# A nanobody against RelE, swap by swap

A phenylalanine sits on a helix of the addiction module toxin RelE, with two loops of a nanobody gathered around its ring. It belongs to a site that spans helices, a strand and the target's N-terminus. Every structure and binding effect described here comes from computation, and none has been measured.

The RelE target: MYEIIISEKLSKKLIKLRKKNILQFNAIFKKAEEIQIDPQRYKNLRYPLNNLKRVHIDSHFVLLYSVDEETKTIILEDFIHHDFAY

The starting nanobody: QLQLVETGGGLVKPGGSLRLSCVVSGFNIFLLAMAWVRQAPGKELEWVSSIFELVDSTYYEDSVKGRFTISTDNAKNTLYLQMSSLKPEDTAVYYCARTDMFSGNIKYWGQGTQVTVSS

The predicted pose of the binder on its target:
């Protein structure tokens, strides 16, 4: 089973999101649980960010994550508007 | 290097109190699911209490609820277990652990600290 680590950047956003939009906050953790089960399920971004994967949280925002297969570690990297995620 | 170092164990009489400390190196405990687990001689590991500060959650095993309090000091990157109304059945080696945030499975634990409750 993969270990999930939350990046410092994402953690700062999550602290704010818990107070301002609990629905998005909860959706991120629900999606993170799905990612833990099947981390290769979602598409990679295009070069030069092709080591990152993206998954929609809602119609406007995506969760970015990376997978280190050697250590079986998932890093939840960032939460951004989908227009900035390719 | 990642380390979890437990201190604060000892010998106490029934009804007494102890505070266990776990100094964490290598990661920020605010972002991780942390737990106290214990193992009495000849018995399996038993989960005692969990904390995950990012989601503002704490949980306790029924037999310690109301007697034990889990907490953190994020400035010192330290996890605590305040134990009161101690009973002989609380005698065990207590371990600080990093757990998986969804399953609760132990990923990493320290060397442990002995707590002995005896007359």
């Amino acid at each position: 089973m993969y270990e999930i680590i939350i990046s410092e950047k994402l953690s700062k956003k999550l602290i704010k999101l818990r107070k301002k939009n609990i629905l998005q906050f909860n959706a991120i953790f629900k999606k993170a649980e799905e990612i833990q089960i099947d981390p290769q399920r979602y598409k990679n971004l295009r070069y030069p960010l092709n080591n990152l994967k993206r998954v929609h949280i809602d119609s406007h925002f995506v969760l970015l994550y990376s997978v280190d297969e050697e250590t079986k570690t998932i890093i939840l990297e960032d939460f951004i508007h989908h227009d900035f995620a390719y | 290097q990642l380390q979890l170092v437990e201190t604060g164990g000892g010998l106490v009489k029934p009804g007494g109190s102890l505070r266990l400390s776990c100094v964490v190196s290598g990661f920020n405990i605010f972002l991780l699911a942390m737990a106290w687990v214990r193992q009495a001689p000849g018995k399996e590991l038993e989960w005692v209490s969990s904390i995950f500060e990012l989601v503002d959650s704490t949980y306790y095993e029924d037999s310690v609820k109301g007697r034990f309090t889990i907490s953190t000091d994020n400035a010192k990157n330290t996890l605590y277990l305040q134990m009161s109304s101690l009973k002989p059945e609380d005698t065990a080696v207590y371990y600080c652990a990093r757990t998986d945030m969804f399953s609760g499975n132990i990923k990493y634990w320290g060397q442990g600290t002995q707590v002995t409750v005896s007359s």

Residues are numbered sequentially along each chain, without an antibody numbering scheme. At the start, the nanobody's CDR1 loop rests on RelE's Ser11 and Ile15. CDR2 and CDR3 meet at that phenylalanine, RelE's Phe29, and CDR3 continues onto the strand that carries Glu3 and Ile4. All swaps are in the nanobody, and each variant is built from and compared with the current lead, the best design up to that point.

## Along the target's strand

Does Arg98Tyr, which replaces a CDR3 arginine salt-bridged to RelE's Glu3, give the target a stronger partner than the starting design? No, it is predicted to give a weaker one, and the start remains the current lead. The variant has no reliable modelled position on RelE. Tyrosine has no positive charge to offer a glutamate, so the missing salt bridge is the likely cost.

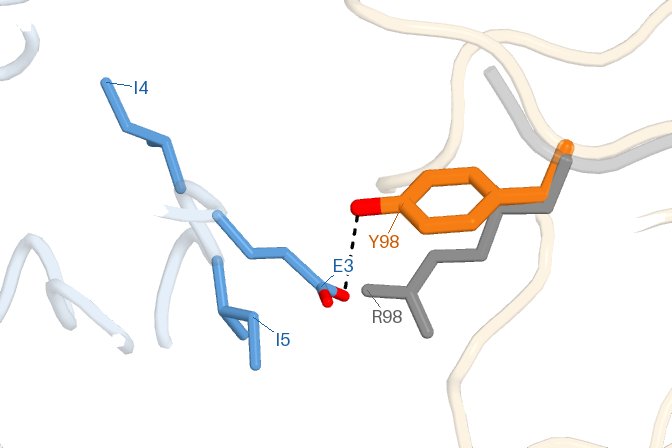
Arg98Tyr beside RelE's Glu3, Ile4 and Ile5, with the old side chain in grey, the new one in orange and target residues in blue. In every panel, a dashed line is a polar contact in that particular model; the text counts only contacts that most of the models share.

Asp56 in CDR2 only grazes RelE's Arg18, as Lys107 in CDR3 does the target's Met1 and Glu3. Is Asp56Glu/Lys107Phe favourable or unfavourable for binding? The prediction is favourable, and both swaps enter the current lead. Glu56 lies against Arg18 and forms a salt bridge, Phe107 rests on Met1 and Glu3, and the nanobody's Arg98 gains a hydrogen bond to the backbone of RelE's Ile4. A longer acid and a broad ring may each close a gap, though their contributions cannot be separated.

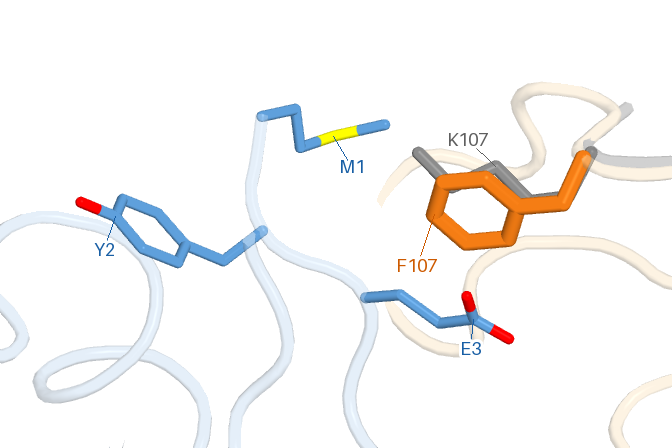
Lys107Phe beside RelE's Met1, Tyr2 and Glu3.

## CDR3 and the helical face

Asn28 in CDR1 brushes RelE's Glu8, while Asp100 in CDR3 leans on the target's Met1 and hydrogen-bonds to its Gln36. Is Asn28Ser/Asp100Ser harmful or helpful to the complex? It is predicted to be very harmful, leaving no dependable bound structure. Serine is shorter than aspartate and uncharged, so it may serve Gln36 poorly, although the CDR1 swap could also matter.

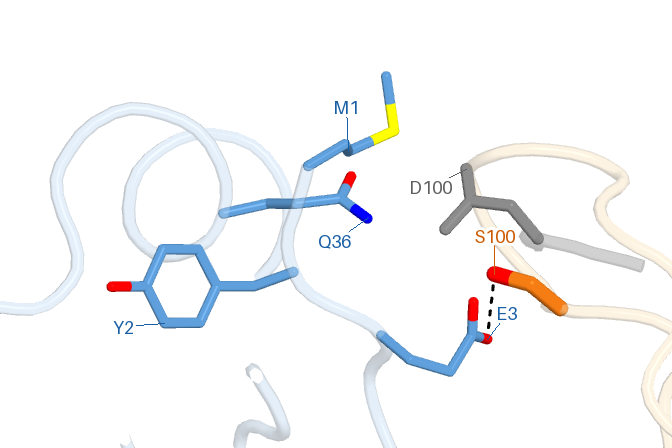
Asp100Ser near RelE's Met1, Tyr2, Glu3 and Gln36.

Leu54 in CDR2 touches RelE's Leu14 and has a backbone hydrogen bond with its Arg18. Phe102 in CDR3 nestles among the target's Ile4, Phe29, Ala32 and Glu33. Does Leu54Thr/Phe102Glu make a stronger partner than the current lead? No, the computed result is a far weaker one, whose placement is uncertain. Threonine offers less nonpolar surface, and glutamate would bring a negative charge into a largely oily pocket beside Glu33. Either could be costly.

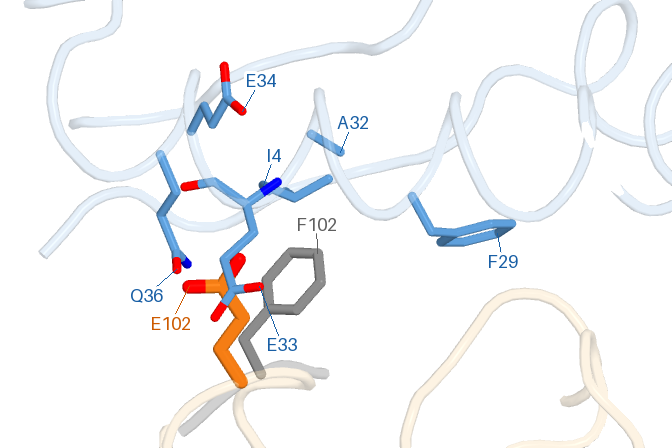
Phe102Glu among RelE's Ile4, Phe29, Ala32 and Glu33.

Is Asp100Leu/Asn105Val favourable or unfavourable, given that the aspartate contacts RelE's Met1 and Gln36 and the CDR3 asparagine scarcely reaches Met1? It is modelled as strongly unfavourable, with no trustworthy arrangement of the two proteins. Leucine roughly matches aspartate's shape, but its side chain cannot hydrogen-bond to Gln36. That may account for the loss, with valine's share unknown.

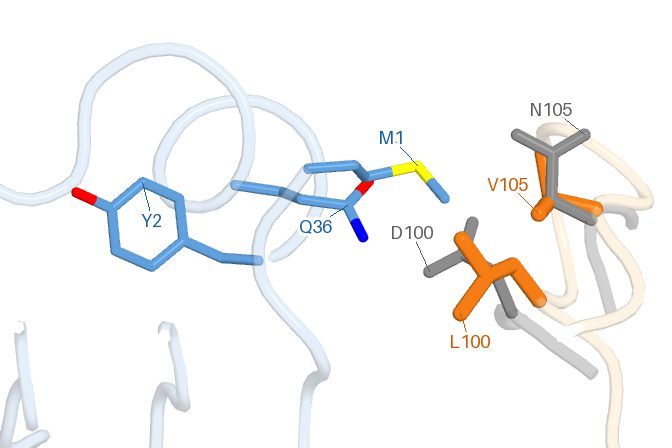
Asp100Leu/Asn105Val near RelE's Met1, Tyr2 and Gln36.

Phe30Val/Phe102His changes the CDR1 ring resting on RelE's Ile15 and the CDR3 ring in the pocket by its Phe29. Does the pair harm or help the complex? It does great harm in the prediction, and the new contacts cannot be read reliably. Valine has less reach than phenylalanine, while histidine is smaller and more polar, so both patches plausibly lose hydrophobic cover.

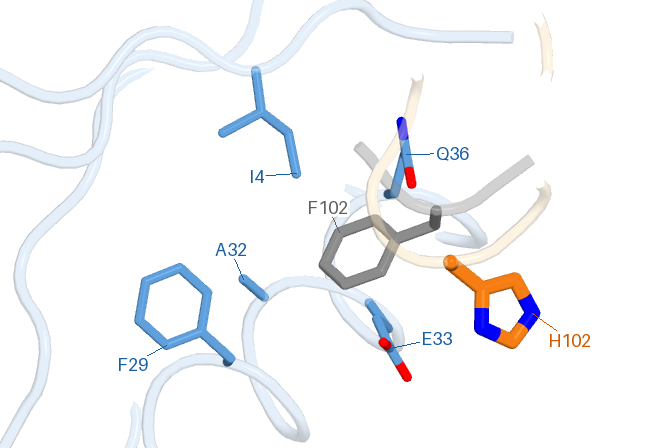
Phe102His among RelE's Ile4, Phe29, Ala32 and Glu33.

Would Asp100Phe alone, putting a ring where the aspartate meets RelE's Met1 and Gln36, give the target a stronger partner? No, a much weaker one is expected, and it finds no convincing place on RelE. This single swap shows that position 100 matters in its own right. The ring cannot keep the hydrogen bond to Gln36 and may be too bulky. A need for a compact, charged hydrogen-bond acceptor would also fit the serine and leucine variants.

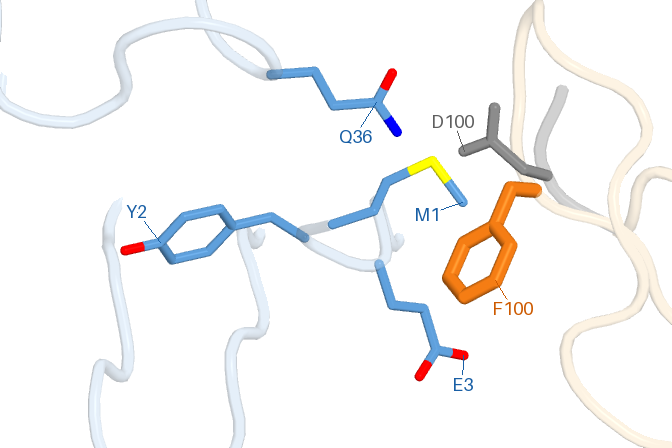
Asp100Phe near RelE's Met1, Tyr2, Glu3 and Gln36.

In CDR3, Phe102 sits between RelE's Ile4 and the Phe29 helix, whereas Tyr108 only skims the target's Glu3. Is Phe102Gly/Tyr108Lys favourable or unfavourable for binding? The calculation finds it highly unfavourable and leaves the binding geometry unresolved. Glycine would empty the pocket and loosen the loop, a plausible explanation even though the lysine's effect is not isolated.

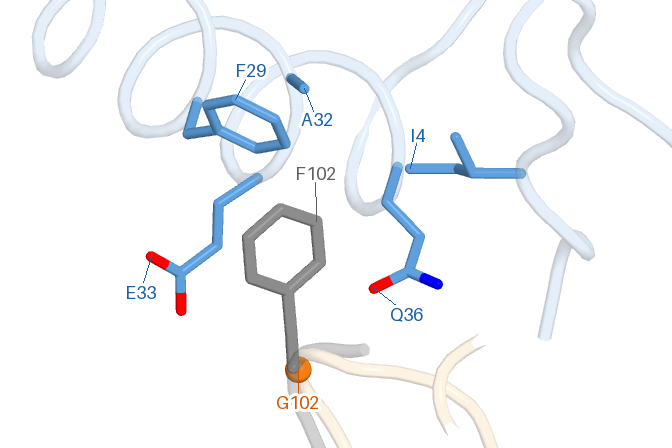
Phe102Gly among RelE's Ile4, Phe29, Ala32 and Glu33.

## CDR2 beside the target's phenylalanines

In CDR2, Glu53 makes glancing contact with RelE's Arg18, and Val55 sits against the target's Phe25 and Phe29. Is Glu53Arg/Val55Glu harmful or helpful? It is computed to be very harmful, and no clear docking emerges. Arg53 could repel Arg18, while Glu55 would press a carboxylate, which prefers water, against aromatic rings.

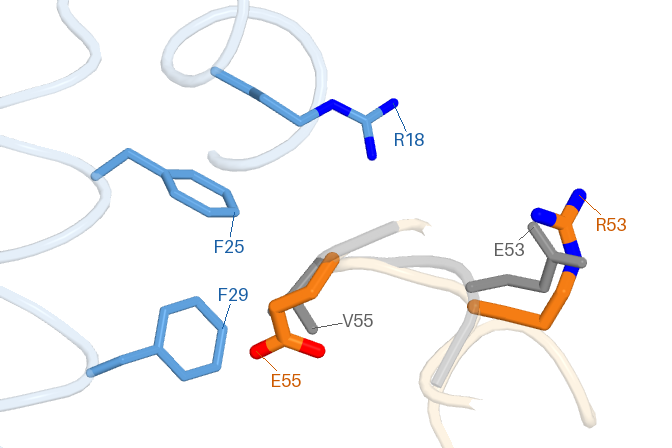
Glu53Arg/Val55Glu beside RelE's Arg18, Phe25 and Phe29.

Does Val55Arg, replacing that same valine on RelE's Phe25 and Phe29, make a stronger partner? Yes, a far stronger one is predicted, and it becomes the current lead. Arg55 keeps contact with both rings, and the neighbouring Leu54 now reaches Phe25 too. Arginine's long chain and flat, positive tip can lie against aromatic faces, which may explain why it suits a spot that a short hydrophobic or acidic side chain serves less well.

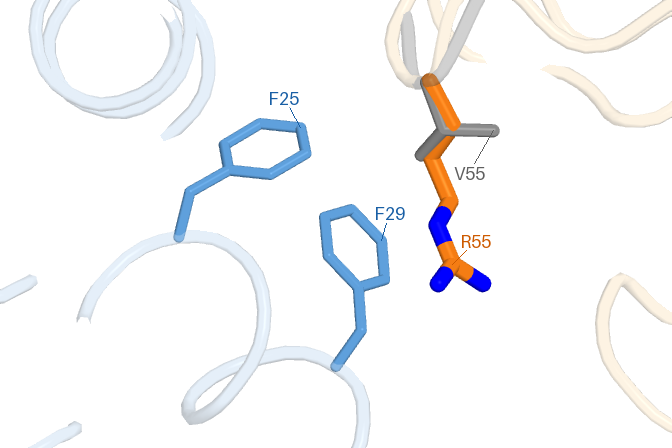
Val55Arg beside RelE's Phe25 and Phe29.

The nanobody's Phe52, in CDR2, rests on RelE's Phe29, which also lines the pocket around CDR3's Phe102. Is Phe52Asn/Phe102His favourable or unfavourable? It is decidedly unfavourable in the model, with a large drop and no credible bound arrangement. Both swaps put smaller, more polar groups around Phe29, probably weakening its hydrophobic enclosure.

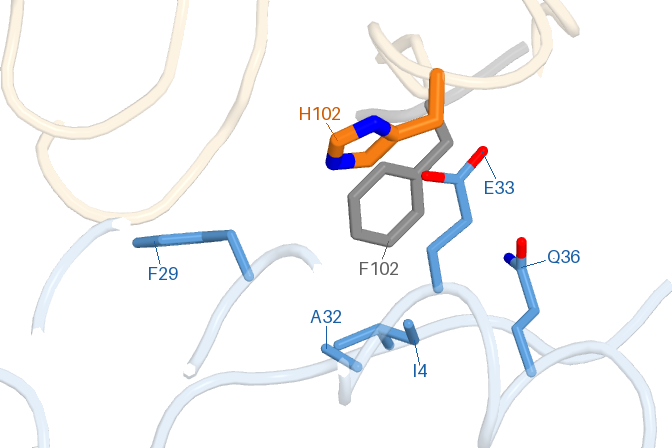
Phe102His beside RelE's Ile4, Phe29, Ala32, Glu33 and Gln36.

## Around the target's Gln36 and N-terminus

In the current lead, Asp100 hydrogen-bonds to RelE's Gln36 and Phe107 lies on its Glu3. Does Asp100Ser/Phe107Tyr harm or help the complex? The predicted harm is large. Ser100 hardly reaches Gln36, while Tyr107 stays on Glu3 and hydrogen-bonds to Gln36 and the backbone of RelE's Tyr2. The nanobody's Tyr108 also settles against Glu3. These added contacts do not explain the drop, but they may simply fail to replace what aspartate provides.

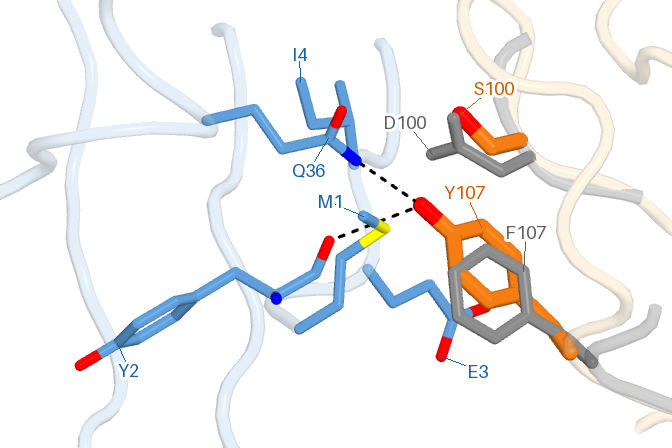
Asp100Ser/Phe107Tyr near RelE's Met1, Tyr2, Glu3 and Gln36.

Can Asp100Thr/Phe102Asn give RelE a stronger partner by changing both the acid at its Gln36 and the ring beside its Ile4 and Phe29? No, the modelled partner is far weaker and cannot be positioned with any certainty. Both new side chains can form hydrogen bonds, but threonine lacks aspartate's charge and reach, and asparagine is probably too small and polar for the pocket.

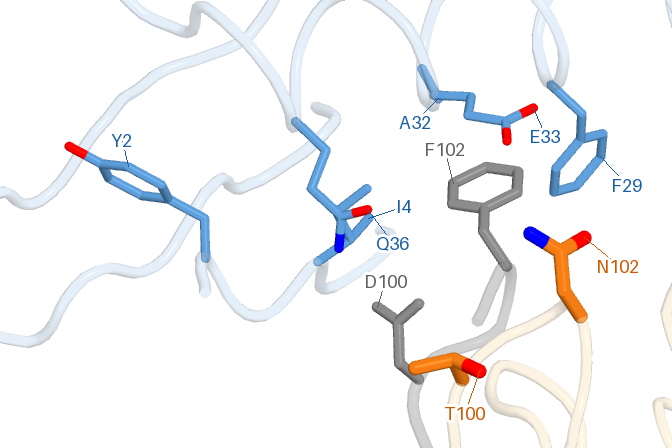
Asp100Thr/Phe102Asn near RelE's Ile4, Phe29, Ala32, Glu33 and Gln36.

The nanobody's Leu54 now touches RelE's Leu14, Phe25 and Phe29 and keeps its backbone hydrogen bond with Arg18, while CDR3's Phe102 occupies its usual pocket. Is Leu54Trp/Phe102Tyr favourable or unfavourable? It is predicted to be very unfavourable, with a structure too uncertain to interpret. Tryptophan adds considerable bulk and tyrosine adds a hydroxyl, so one or both sites may lack room for a larger residue.

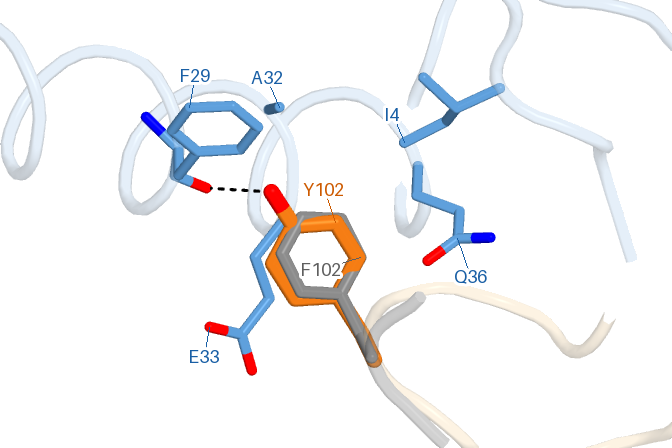
Phe102Tyr among RelE's Ile4, Phe29, Ala32 and Glu33.

Leu32 in CDR1 has no lasting contact with RelE, and Phe107 in CDR3 rests on the target's Glu3. Is Leu32Ser/Phe107Trp harmful or helpful to the complex? It is computed to be helpful, and both swaps join the current lead. Trp107 spreads across RelE's Met1, Tyr2 and Glu3. The nanobody's Tyr108 gains packing against Glu3, while Arg98 loses its packing there but retains the salt bridge. The larger ring is the likelier contributor, since Ser32 also makes no steady contact, though an indirect effect on CDR1 remains possible.

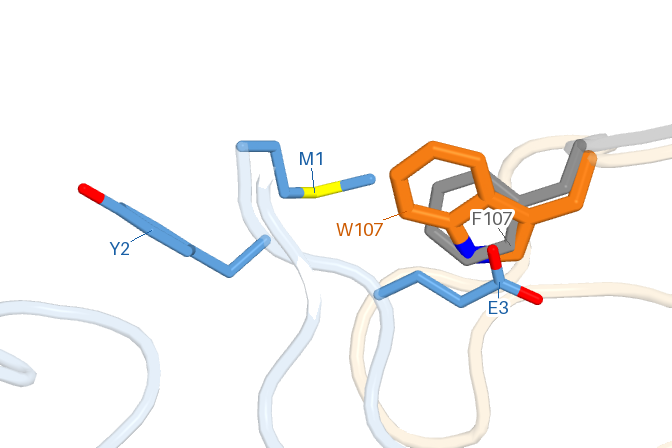
Phe107Trp beside RelE's Met1, Tyr2 and Glu3.

## CDR1 and the target's Ile15

The nanobody's Phe30 covers RelE's Ile15, and its Arg55 lies along the target's Phe25 and Phe29. Does Phe30Trp/Arg55Ile make a stronger partner? No, the prediction is a much weaker one. Trp30 touches RelE's Ser11 as well as Ile15, and Ile55 keeps both rings while adding a backbone hydrogen bond with the target's Arg18. However, the nanobody's Glu53 and Leu54 lose their backbone hydrogen bonds with Arg18, and Leu54 leaves Phe25. This suggests that CDR2 sits less well, though either swap could be responsible.

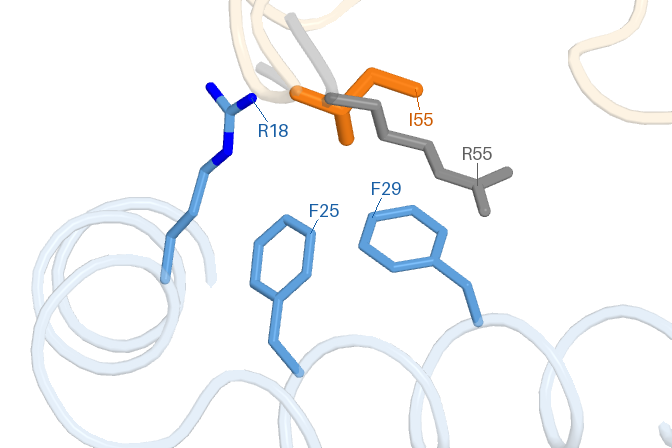
Arg55Ile beside RelE's Arg18, Phe25 and Phe29.

Phe30Ser/Ser103Phe removes the ring from RelE's Ile15 and adds one in CDR3, where serine only brushes the target's Met1. Is that favourable or unfavourable for binding? It is modelled as strongly unfavourable. Phe103 rests against RelE's Met1 and Gln36, but Ser30 has no persistent hold on the target. The new packing may be worth less than the cover over Ile15, or the added ring may itself be disruptive.

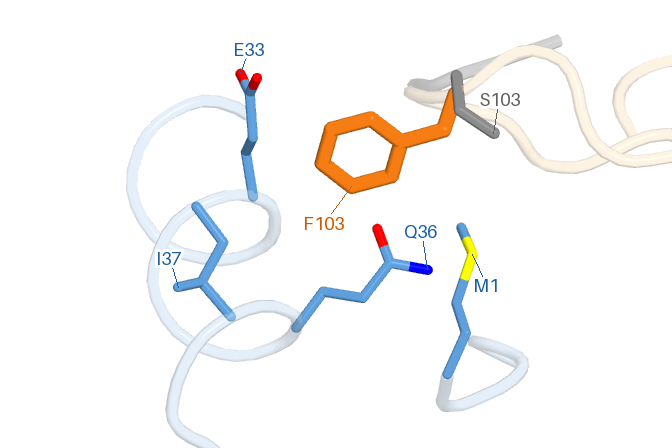
Ser103Phe near RelE's Met1, Glu33, Gln36 and Ile37.

## The interface as a whole

The best design overall carries Leu32Ser/Val55Arg/Asp56Glu/Lys107Trp. It is predicted to bind far better than the start, and its interface is modelled with confidence.

Its sequence: QLQLVETGGGLVKPGGSLRLSCVVSGFNIFLSAMAWVRQAPGKELEWVSSIFELRESTYYEDSVKGRFTISTDNAKNTLYLQMSSLKPEDTAVYYCARTDMFSGNIWYWGQGTQVTVSS

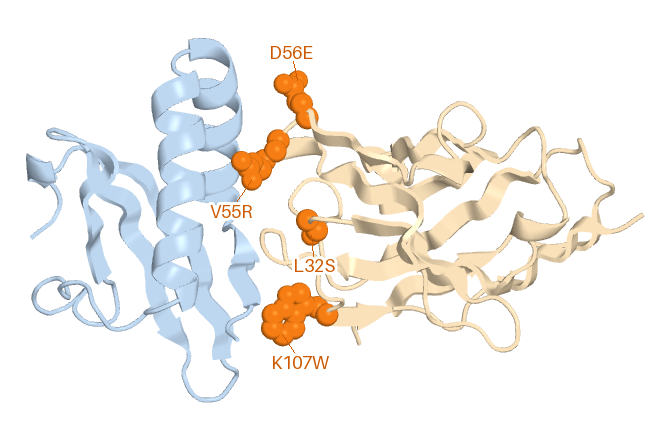
The whole final complex, with RelE in pale blue, the nanobody in pale orange and side chains that differ from the start as orange spheres.

The predictions favour a binder that surrounds RelE's Phe29 with well-fitted hydrophobic side chains, here Phe52, Leu54, Met101 and Phe102. Beside them, arginine is preferred at position 55, lying along the target's Phe25 and Phe29, and it is the only improvement traced to a single swap. In CDR1, Phe30 and Leu31 cover RelE's Ile15 and Ser11.

Around that centre, the favoured designs match polar partners: Arg98 with RelE's Glu3, Asp100 with its Gln36, and Glu56 with its Arg18, which also makes backbone hydrogen bonds with CDR2. A broad aromatic at binder position 107, tryptophan in the best design, covers the target's N-terminus alongside Tyr108.

The predictions argue against trading the binder's Arg98 or Asp100 for an aromatic ring. Every variant that changes Phe30, Leu54 or Phe102, or puts an acid at 55, also fares far worse, although always with a second swap present. Extra contacts alone do not ensure better predicted binding, so the favoured course is to preserve the hydrophobic centre and its polar anchors while adding reach where a side chain falls just short of a complementary partner.